The target is a bacterial DinB-like domain-containing protein, and the sequence used here may represent just one of its domains. Its site is a largely helical surface, with aromatic and aliphatic side chains bordered by charged residues and the two ends of the chain.

Target sequence: MKIPAIKKLVETQSIEALREAEEQLINEETPSFEIEGADEGEQLTHVFGAIWILNHMGDHNVDFKTALREFTQKVRISIN

Starting design, a 66-residue minibinder: QEEEEEAIEAAYFLVFVVKELAKRRKRKSPRIIQKAIPYAKRYVEKQLGEGSEDYKRLRSVLDRLQ

The two are predicted to dock like this:
């Protein structure tokens, strides 16, 4: 997983485009735009991660870094 | 130091993402989602190291997704 690859998706793609790309990857189809990743599994984690971040940024009016920290903190809290 | 903090952040987010993927497809797991759990296990091991408390915690989450 590469955080810059996720940030690029968030900055360059709409939520609708990201949801379409996720479905294409799940169906073993080729997305209409480039998605970084060594394999389809890593590509899917980048796309799905970008969807979560983009939705959170819009819903809470926060930037990328804040959204990312909030999701990582949810995991830290859930296992502490 | 800054690179280590970025790797830890990425590992926690990866585990969040994989956990949510597993929830979405629990009745019918596509092959691509089934690959994501082993990928995440390798990622946290390589980036954090087996002696890390962060690794132990994140690996425990991933082991429960099997």
């Amino acid at each position: 997983m590469k955080i810059p690859a996720i940030k690029k998706l968030v900055e360059t793609q709409s939520i609708e485009a990201l949801r379409e790309a996720e479905e294409q990857l799940i169906n073993e189809e080729t997305p209409s735009f480039e998605i970084e990743g060594a394999d389809e599994g890593e590509q899917l984690t980048h796309v799905f991660g970008a969807i979560w971040i983009l939705n959170h940024m819009g819903d809470h009016n926060v930037d990328f870094k804040t959204a990312l920290r909030e999701f990582t903190q949810k995991v830290r809290i859930s296992i502490n | 130091q800054e690179e280590e903090e970025e790797a830890i952040e990425a590992a926690y987010f990866l585990v969040f993402v994989v956990k949510e993927l597993a929830k979405r497809r629990k009745r019918k797991s596509p092959r691509i989602i089934q690959k994501a759990i082993p990928y995440a296990k390798r990622y946290v091991e390589k980036q954090l190291g087996e002696g890390s408390e962060d690794y132990k915690r994140l690996r425990s989450v991933l082991d429960r997704l099997q």

All structures and binding outcomes described here are computed, and none is measured. Initially, binder helix 1 lies against target F48, W52, F71 and V75, helix 2 reaches target M1 and I26, and helix 3 meets target R76 and I79. Each variant mutates the current lead, the best binder up to that point.

The first variant, E9->N, replaces a helix 1 glutamate that rests against target L68. With this mutation, predicted binding improves. N9 contacts target T72 and hydrogen-bonds to target R76, which also gains a salt bridge to binder E5, while binder Y12 and V15 reach target I79. The shorter, neutral amide probably suits this partly polar edge, and it is carried forward.

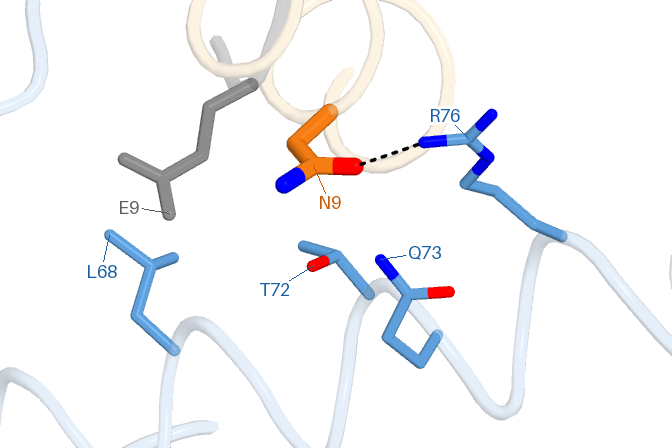
E9->N is shown with the old side chain in gray, the new one in orange, and target L68, T72, Q73 and R76 in blue. Only one of the repeated predictions is pictured each time, with dashes for its possible hydrogen bonds; only those that persist from model to model count as bonds in the text.

F13->H changes a helix 1 ring seated among target M1, I6, G49, I53, F71 and T72. With histidine in place, the binder is predicted to underperform the current lead. H13 hydrogen-bonds to target T72 but loses target I6, G49 and I53, suggesting that a smaller, polar ring fills this hydrophobic pocket poorly.

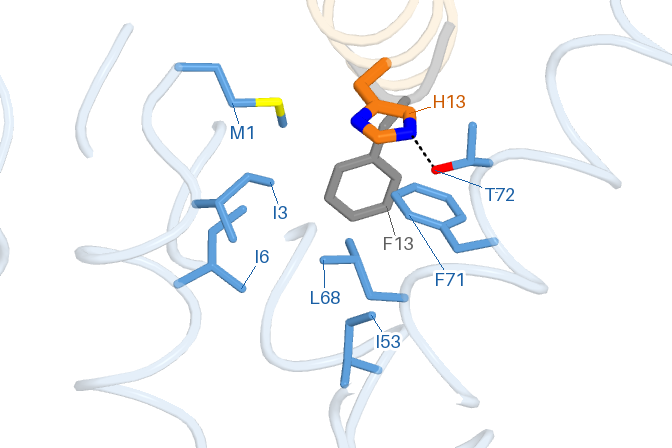
F13->H is shown among target M1, I6, I53, F71 and T72.

The next variant combines F13->W in that pocket, R31->N at a helix 2 salt bridge to target E28, and V61->K where helix 3 meets target I79 and N80. The computed result is far weaker binding than the current lead. W13 keeps the pocket contacts and adds target L68, N31 loses the salt bridge, and K61 retains only target I79. Pocket crowding, the lost bridge or a charge beside isoleucine could each contribute.

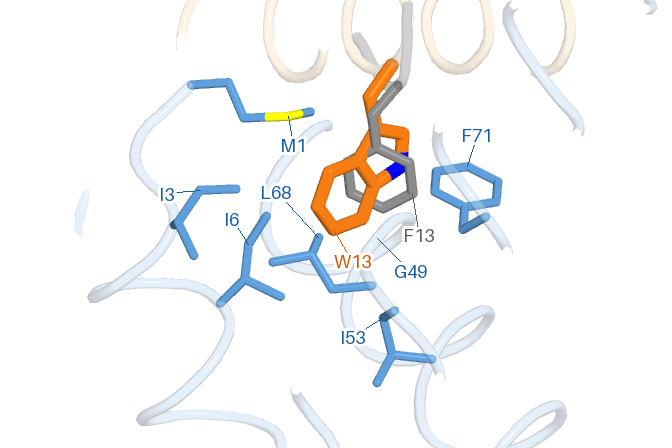
F13->W is shown among target M1, I6, G49, I53, L68 and F71.

R57->F replaces a helix 3 arginine that hydrogen-bonds to the backbone of target R76, I77 and I79. With this mutation, predicted binding weakens sharply. F57 lies against target I79 and N80 without those bonds, and binder L58 loses target I79. A rigid, nonpolar ring may be a poor substitute for a flexible, positive side chain near the target's C-terminus.

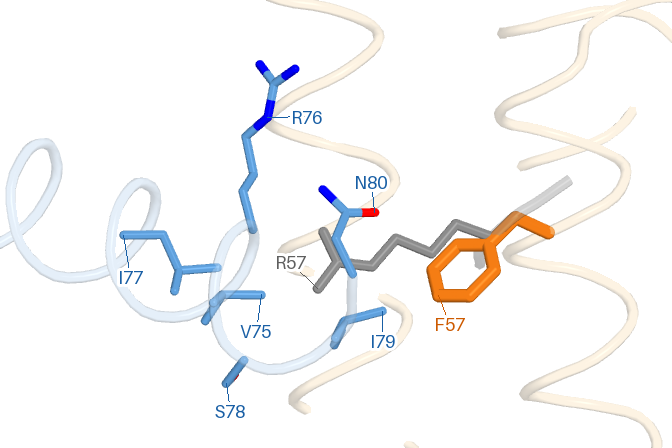
R57->F is shown beside target V75 through N80.

A10->L enlarges a helix 1 residue that only grazes target M1. With leucine in place, the binder is predicted to outperform the current lead. L10 settles against target M1 and I3, probably burying hydrophobic surface that alanine cannot cover. The mutation is retained.

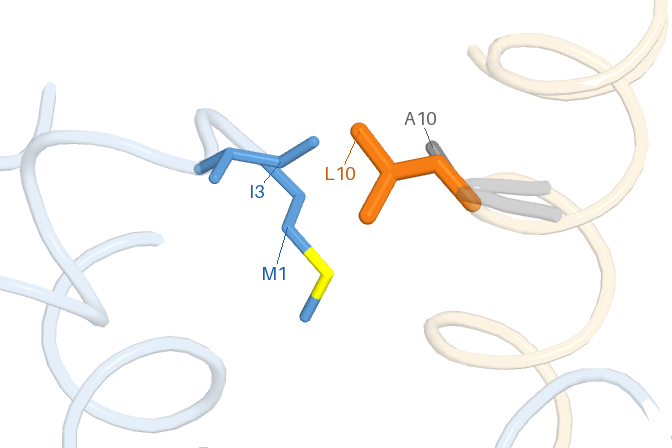
A10->L is shown with target M1 and I3.

V17->L alters a helix 1 contact with target T45 and F48. Modelled binding is improved relative to the current lead. L17 keeps target F48 and trades target T45 for G49 and W52, while binder E20 loses its contact with that tryptophan. A modestly longer aliphatic chain appears to fit better between the target's rings, and L17 is kept.

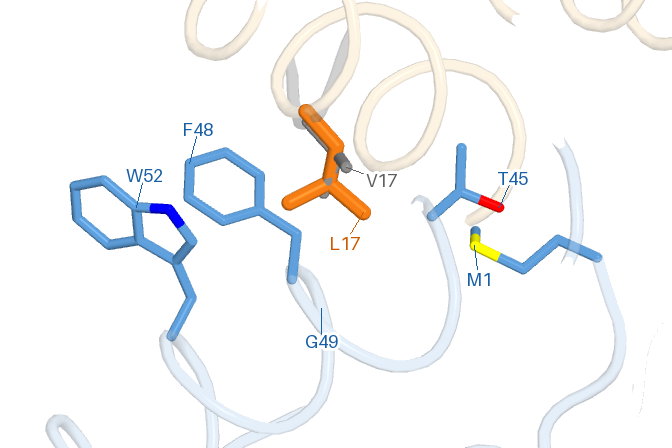
V17->L is shown with target T45, F48, G49 and W52.

L10->G, R31->P and R64->E together alter the contact with target M1 and I3, the salt bridge to target E28, and a helix 3 hydrogen bond to the backbone of target N80. With these mutations, predicted binding weakens. G10 and P31 only brush the target, and E64 makes no lasting contact, although binder Y12 and R57 gain bonds to target N80. Glycine and proline can also destabilize helices, so no single cause stands out.

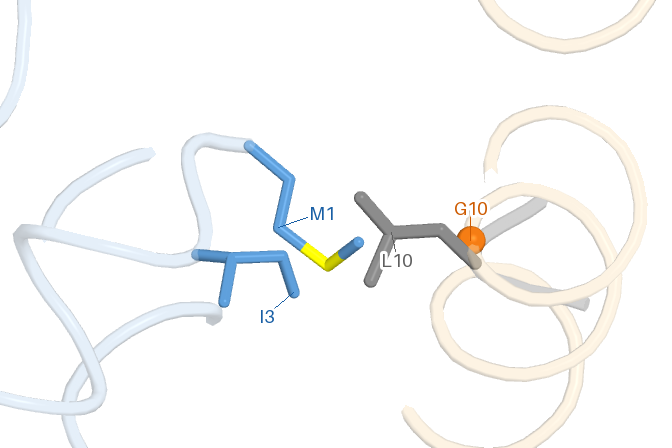
L10->G is shown with target M1 and I3.

L58->E replaces a helix 3 leucine resting on target I79. With glutamate in place, the binder is predicted to fall far below the current lead. E58 scarcely reaches target I79, binder V15 loses that residue, and binder K19 loses its bond to the backbone of target N80. The charge likely disrupts a hydrophobic cluster holding the target's tail.

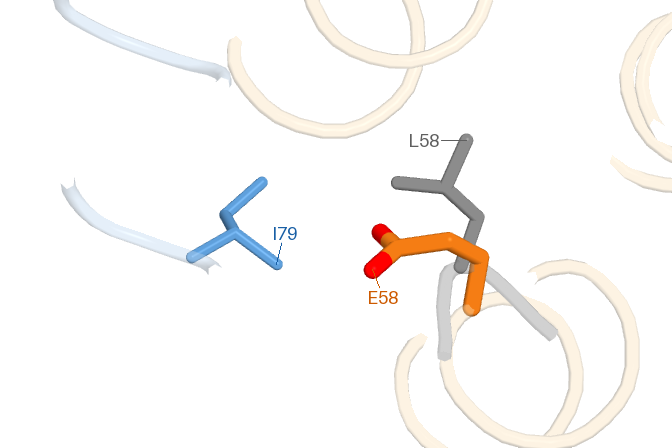
L58->E is shown beside target I79.

I8->W, K35->H and Y43->F come together. In helix 1, I8 touches target R76; in helix 2, K35 has no consistent target partner, while Y43 contacts target M1 and hydrogen-bonds to its backbone. Computed binding is weakened relative to the current lead. W8 makes only marginal contact, H35 stays clear, and F43 still touches target M1 but cannot form the bond. The missing hydroxyl and the bulky tryptophan are both plausible causes.

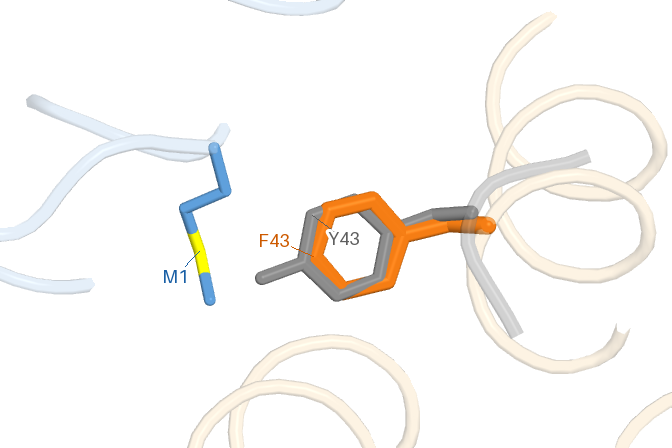
Y43->F is shown beside target M1.

L17->F puts a ring where leucine meets target F48, G49 and W52. With this mutation, predicted binding weakens greatly. F17 adds target M1 and F71, but binder F13 loses target G49. The ring may crowd its neighbor, implying a size optimum near leucine.

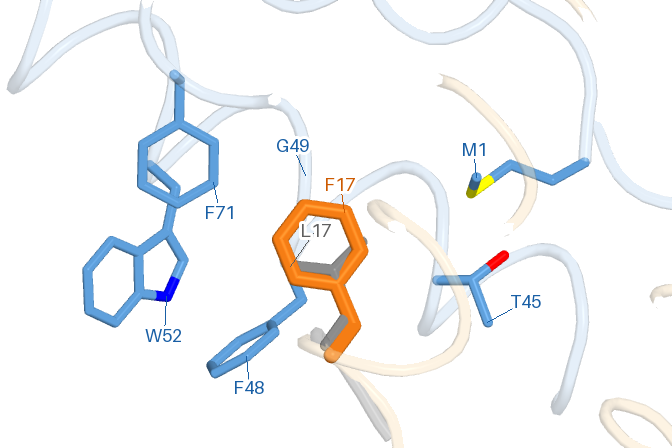
L17->F is shown among target M1, F48, G49, W52 and F71.

K19->L removes a helix 1 amine that hydrogen-bonds to target N80, including its backbone. With leucine in place, the binder is expected to underperform the current lead. L19 has no stable target contact, and binder R57 loses its bonds to target R76 and I77, although binder Y12 picks up target N80. Lysine probably helps position the target's tail.

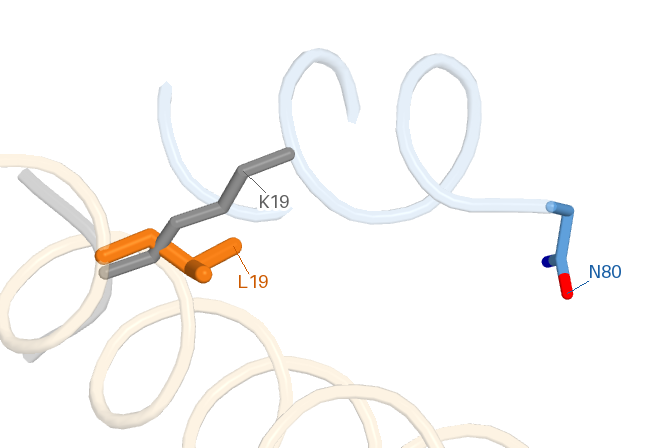
K19->L is shown beside target N80.

R57->K revisits the arginine that touches target I79 and bonds to the backbone of target R76, I77 and I79. Modelled binding is essentially unchanged, and the current lead keeps R57. K57 still touches target I79 but lacks the hydrogen bonds. Those bonds therefore seem dispensable, and charge or flexibility may better explain the result with phenylalanine.

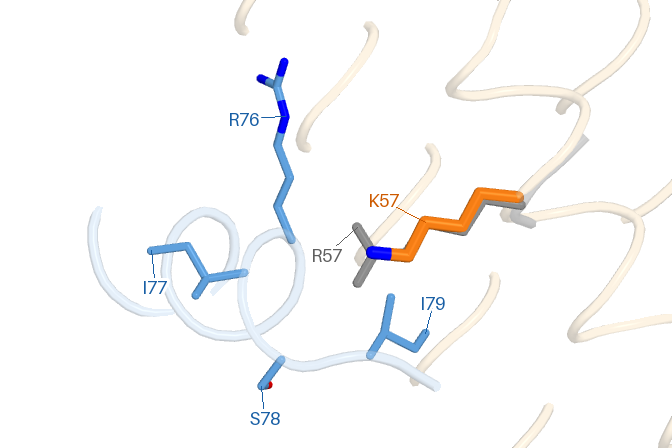
R57->K is shown with target R76, I77, S78 and I79.

R27->P, S29->A and K35->I alter the periphery. R27 in helix 1 grazes target E23, I26 and N27, while binder S29, in a loop, and K35 have no regular target partners. With these mutations, predicted binding holds about steady, and none is retained. P27 and A29 make no persistent contact and I35 only skims target D39 and G41, consistent with little being gained or lost.

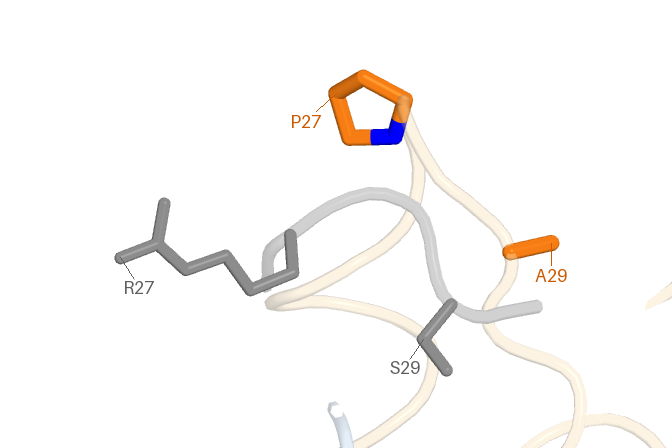
R27->P and S29->A are shown with the old binder overlaid on the new pose and no target residue near enough to draw.

L21->Y changes a helix 1 leucine lying against target L44 and F48. With tyrosine in place, the binder is predicted to trail the current lead by a wide margin. Y21 keeps both partners and adds target E22 and I26, so the contacts alone do not explain the loss. Excess bulk or a partly buried hydroxyl may be responsible.

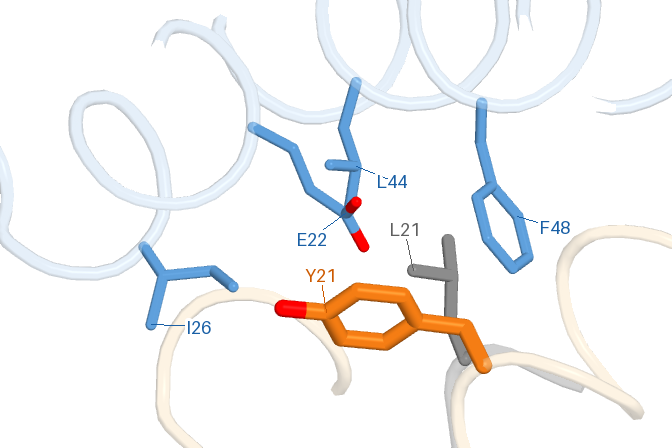
L21->Y is shown with target E22, I26, L44 and F48.

F16->Y adds a hydroxyl to a helix 1 ring that contacts target W52, F71 and V75. The computed outcome is weaker binding than the current lead. The contacts are unchanged and offer no explanation, though a hydroxyl may be costly to bury in this nonpolar patch.

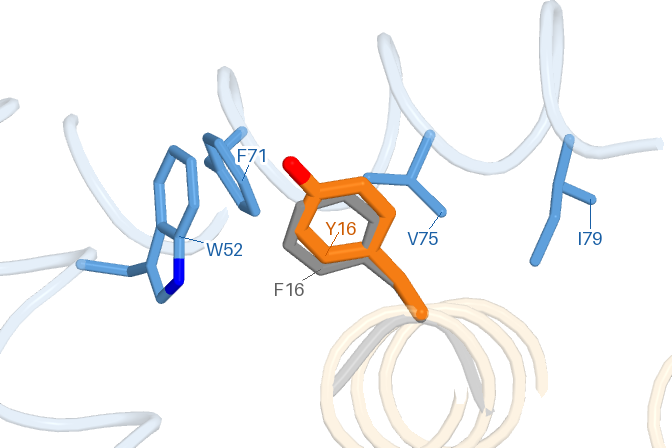
F16->Y is shown with target W52, F71, V75 and I79.

R25->Y, S29->R and I32->L span helix 1, the loop and helix 2. Binder R25 and S29 have no lasting target contacts, while I32 touches target L25, I26, E40 and L44. With these mutations, predicted binding improves, and all are kept. Y25 hydrogen-bonds to target E22 and rests on target I26. R29 bonds to the backbone of target L25 and I26 and forms a salt bridge with target E40, while L32 sits against target E40, G41 and L44. Binder K28 also gains target I26 and N27. Wider coverage of this acidic edge probably helps, but no mutation can be credited alone.

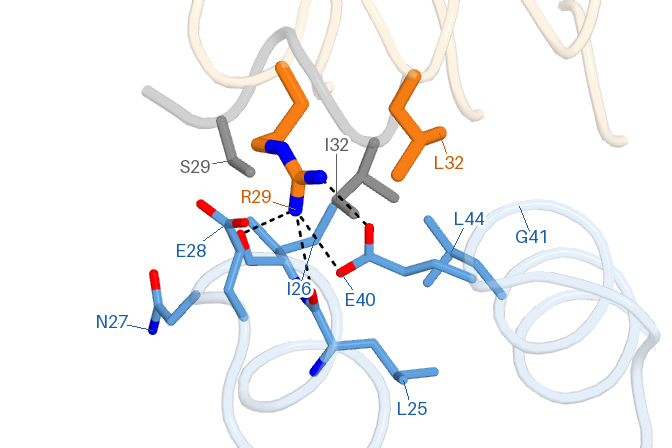
I32->L and S29->R are shown with target L25, I26, E28, E40, G41 and L44.

The best design overall carries E9->N, A10->L, V17->L, R25->Y, S29->R and I32->L. It is predicted to bind far better than the starting design, and its interface is modelled with confidence.

Final sequence: QEEEEEAINLAYFLVFLVKELAKRYKRKRPRLIQKAIPYAKRYVEKQLGEGSEDYKRLRSVLDRLQ

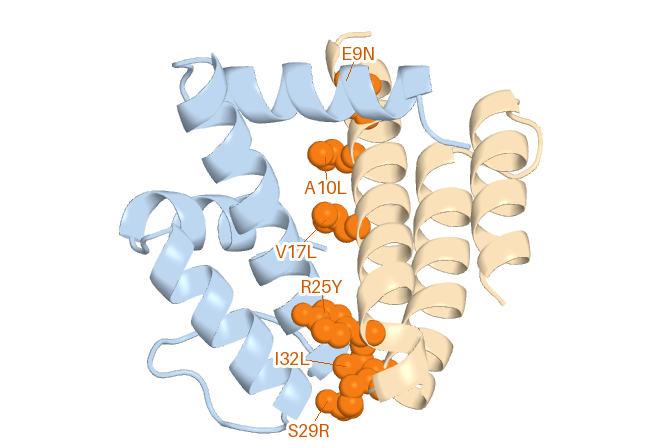
The final complex is shown with the target in pale blue, the binder in pale orange, and side chains that differ from the start as orange spheres.

The predictions favor a closely fitted hydrophobic face on binder helix 1: phenylalanine at 13 and 16 around target F71, leucine at 17 and 21 against target F48, and leucine at 10 beside target I3. At the target's C-terminal end, they favor a small neutral amide at binder position 9, lysine at 19, leucine at 58, and arginine or lysine at 57. Along the acidic edge near target E22 and E40, they favor binder Y25, R29 and L32 as a group. They disfavor more polar rings at binder positions 13 and 16, aromatic bulk at 17, 21 and 57, a nonpolar residue at 19, and negative charge at 58. Additional contacts do not by themselves improve predicted binding when a side chain's size or polarity is a poor match for its site.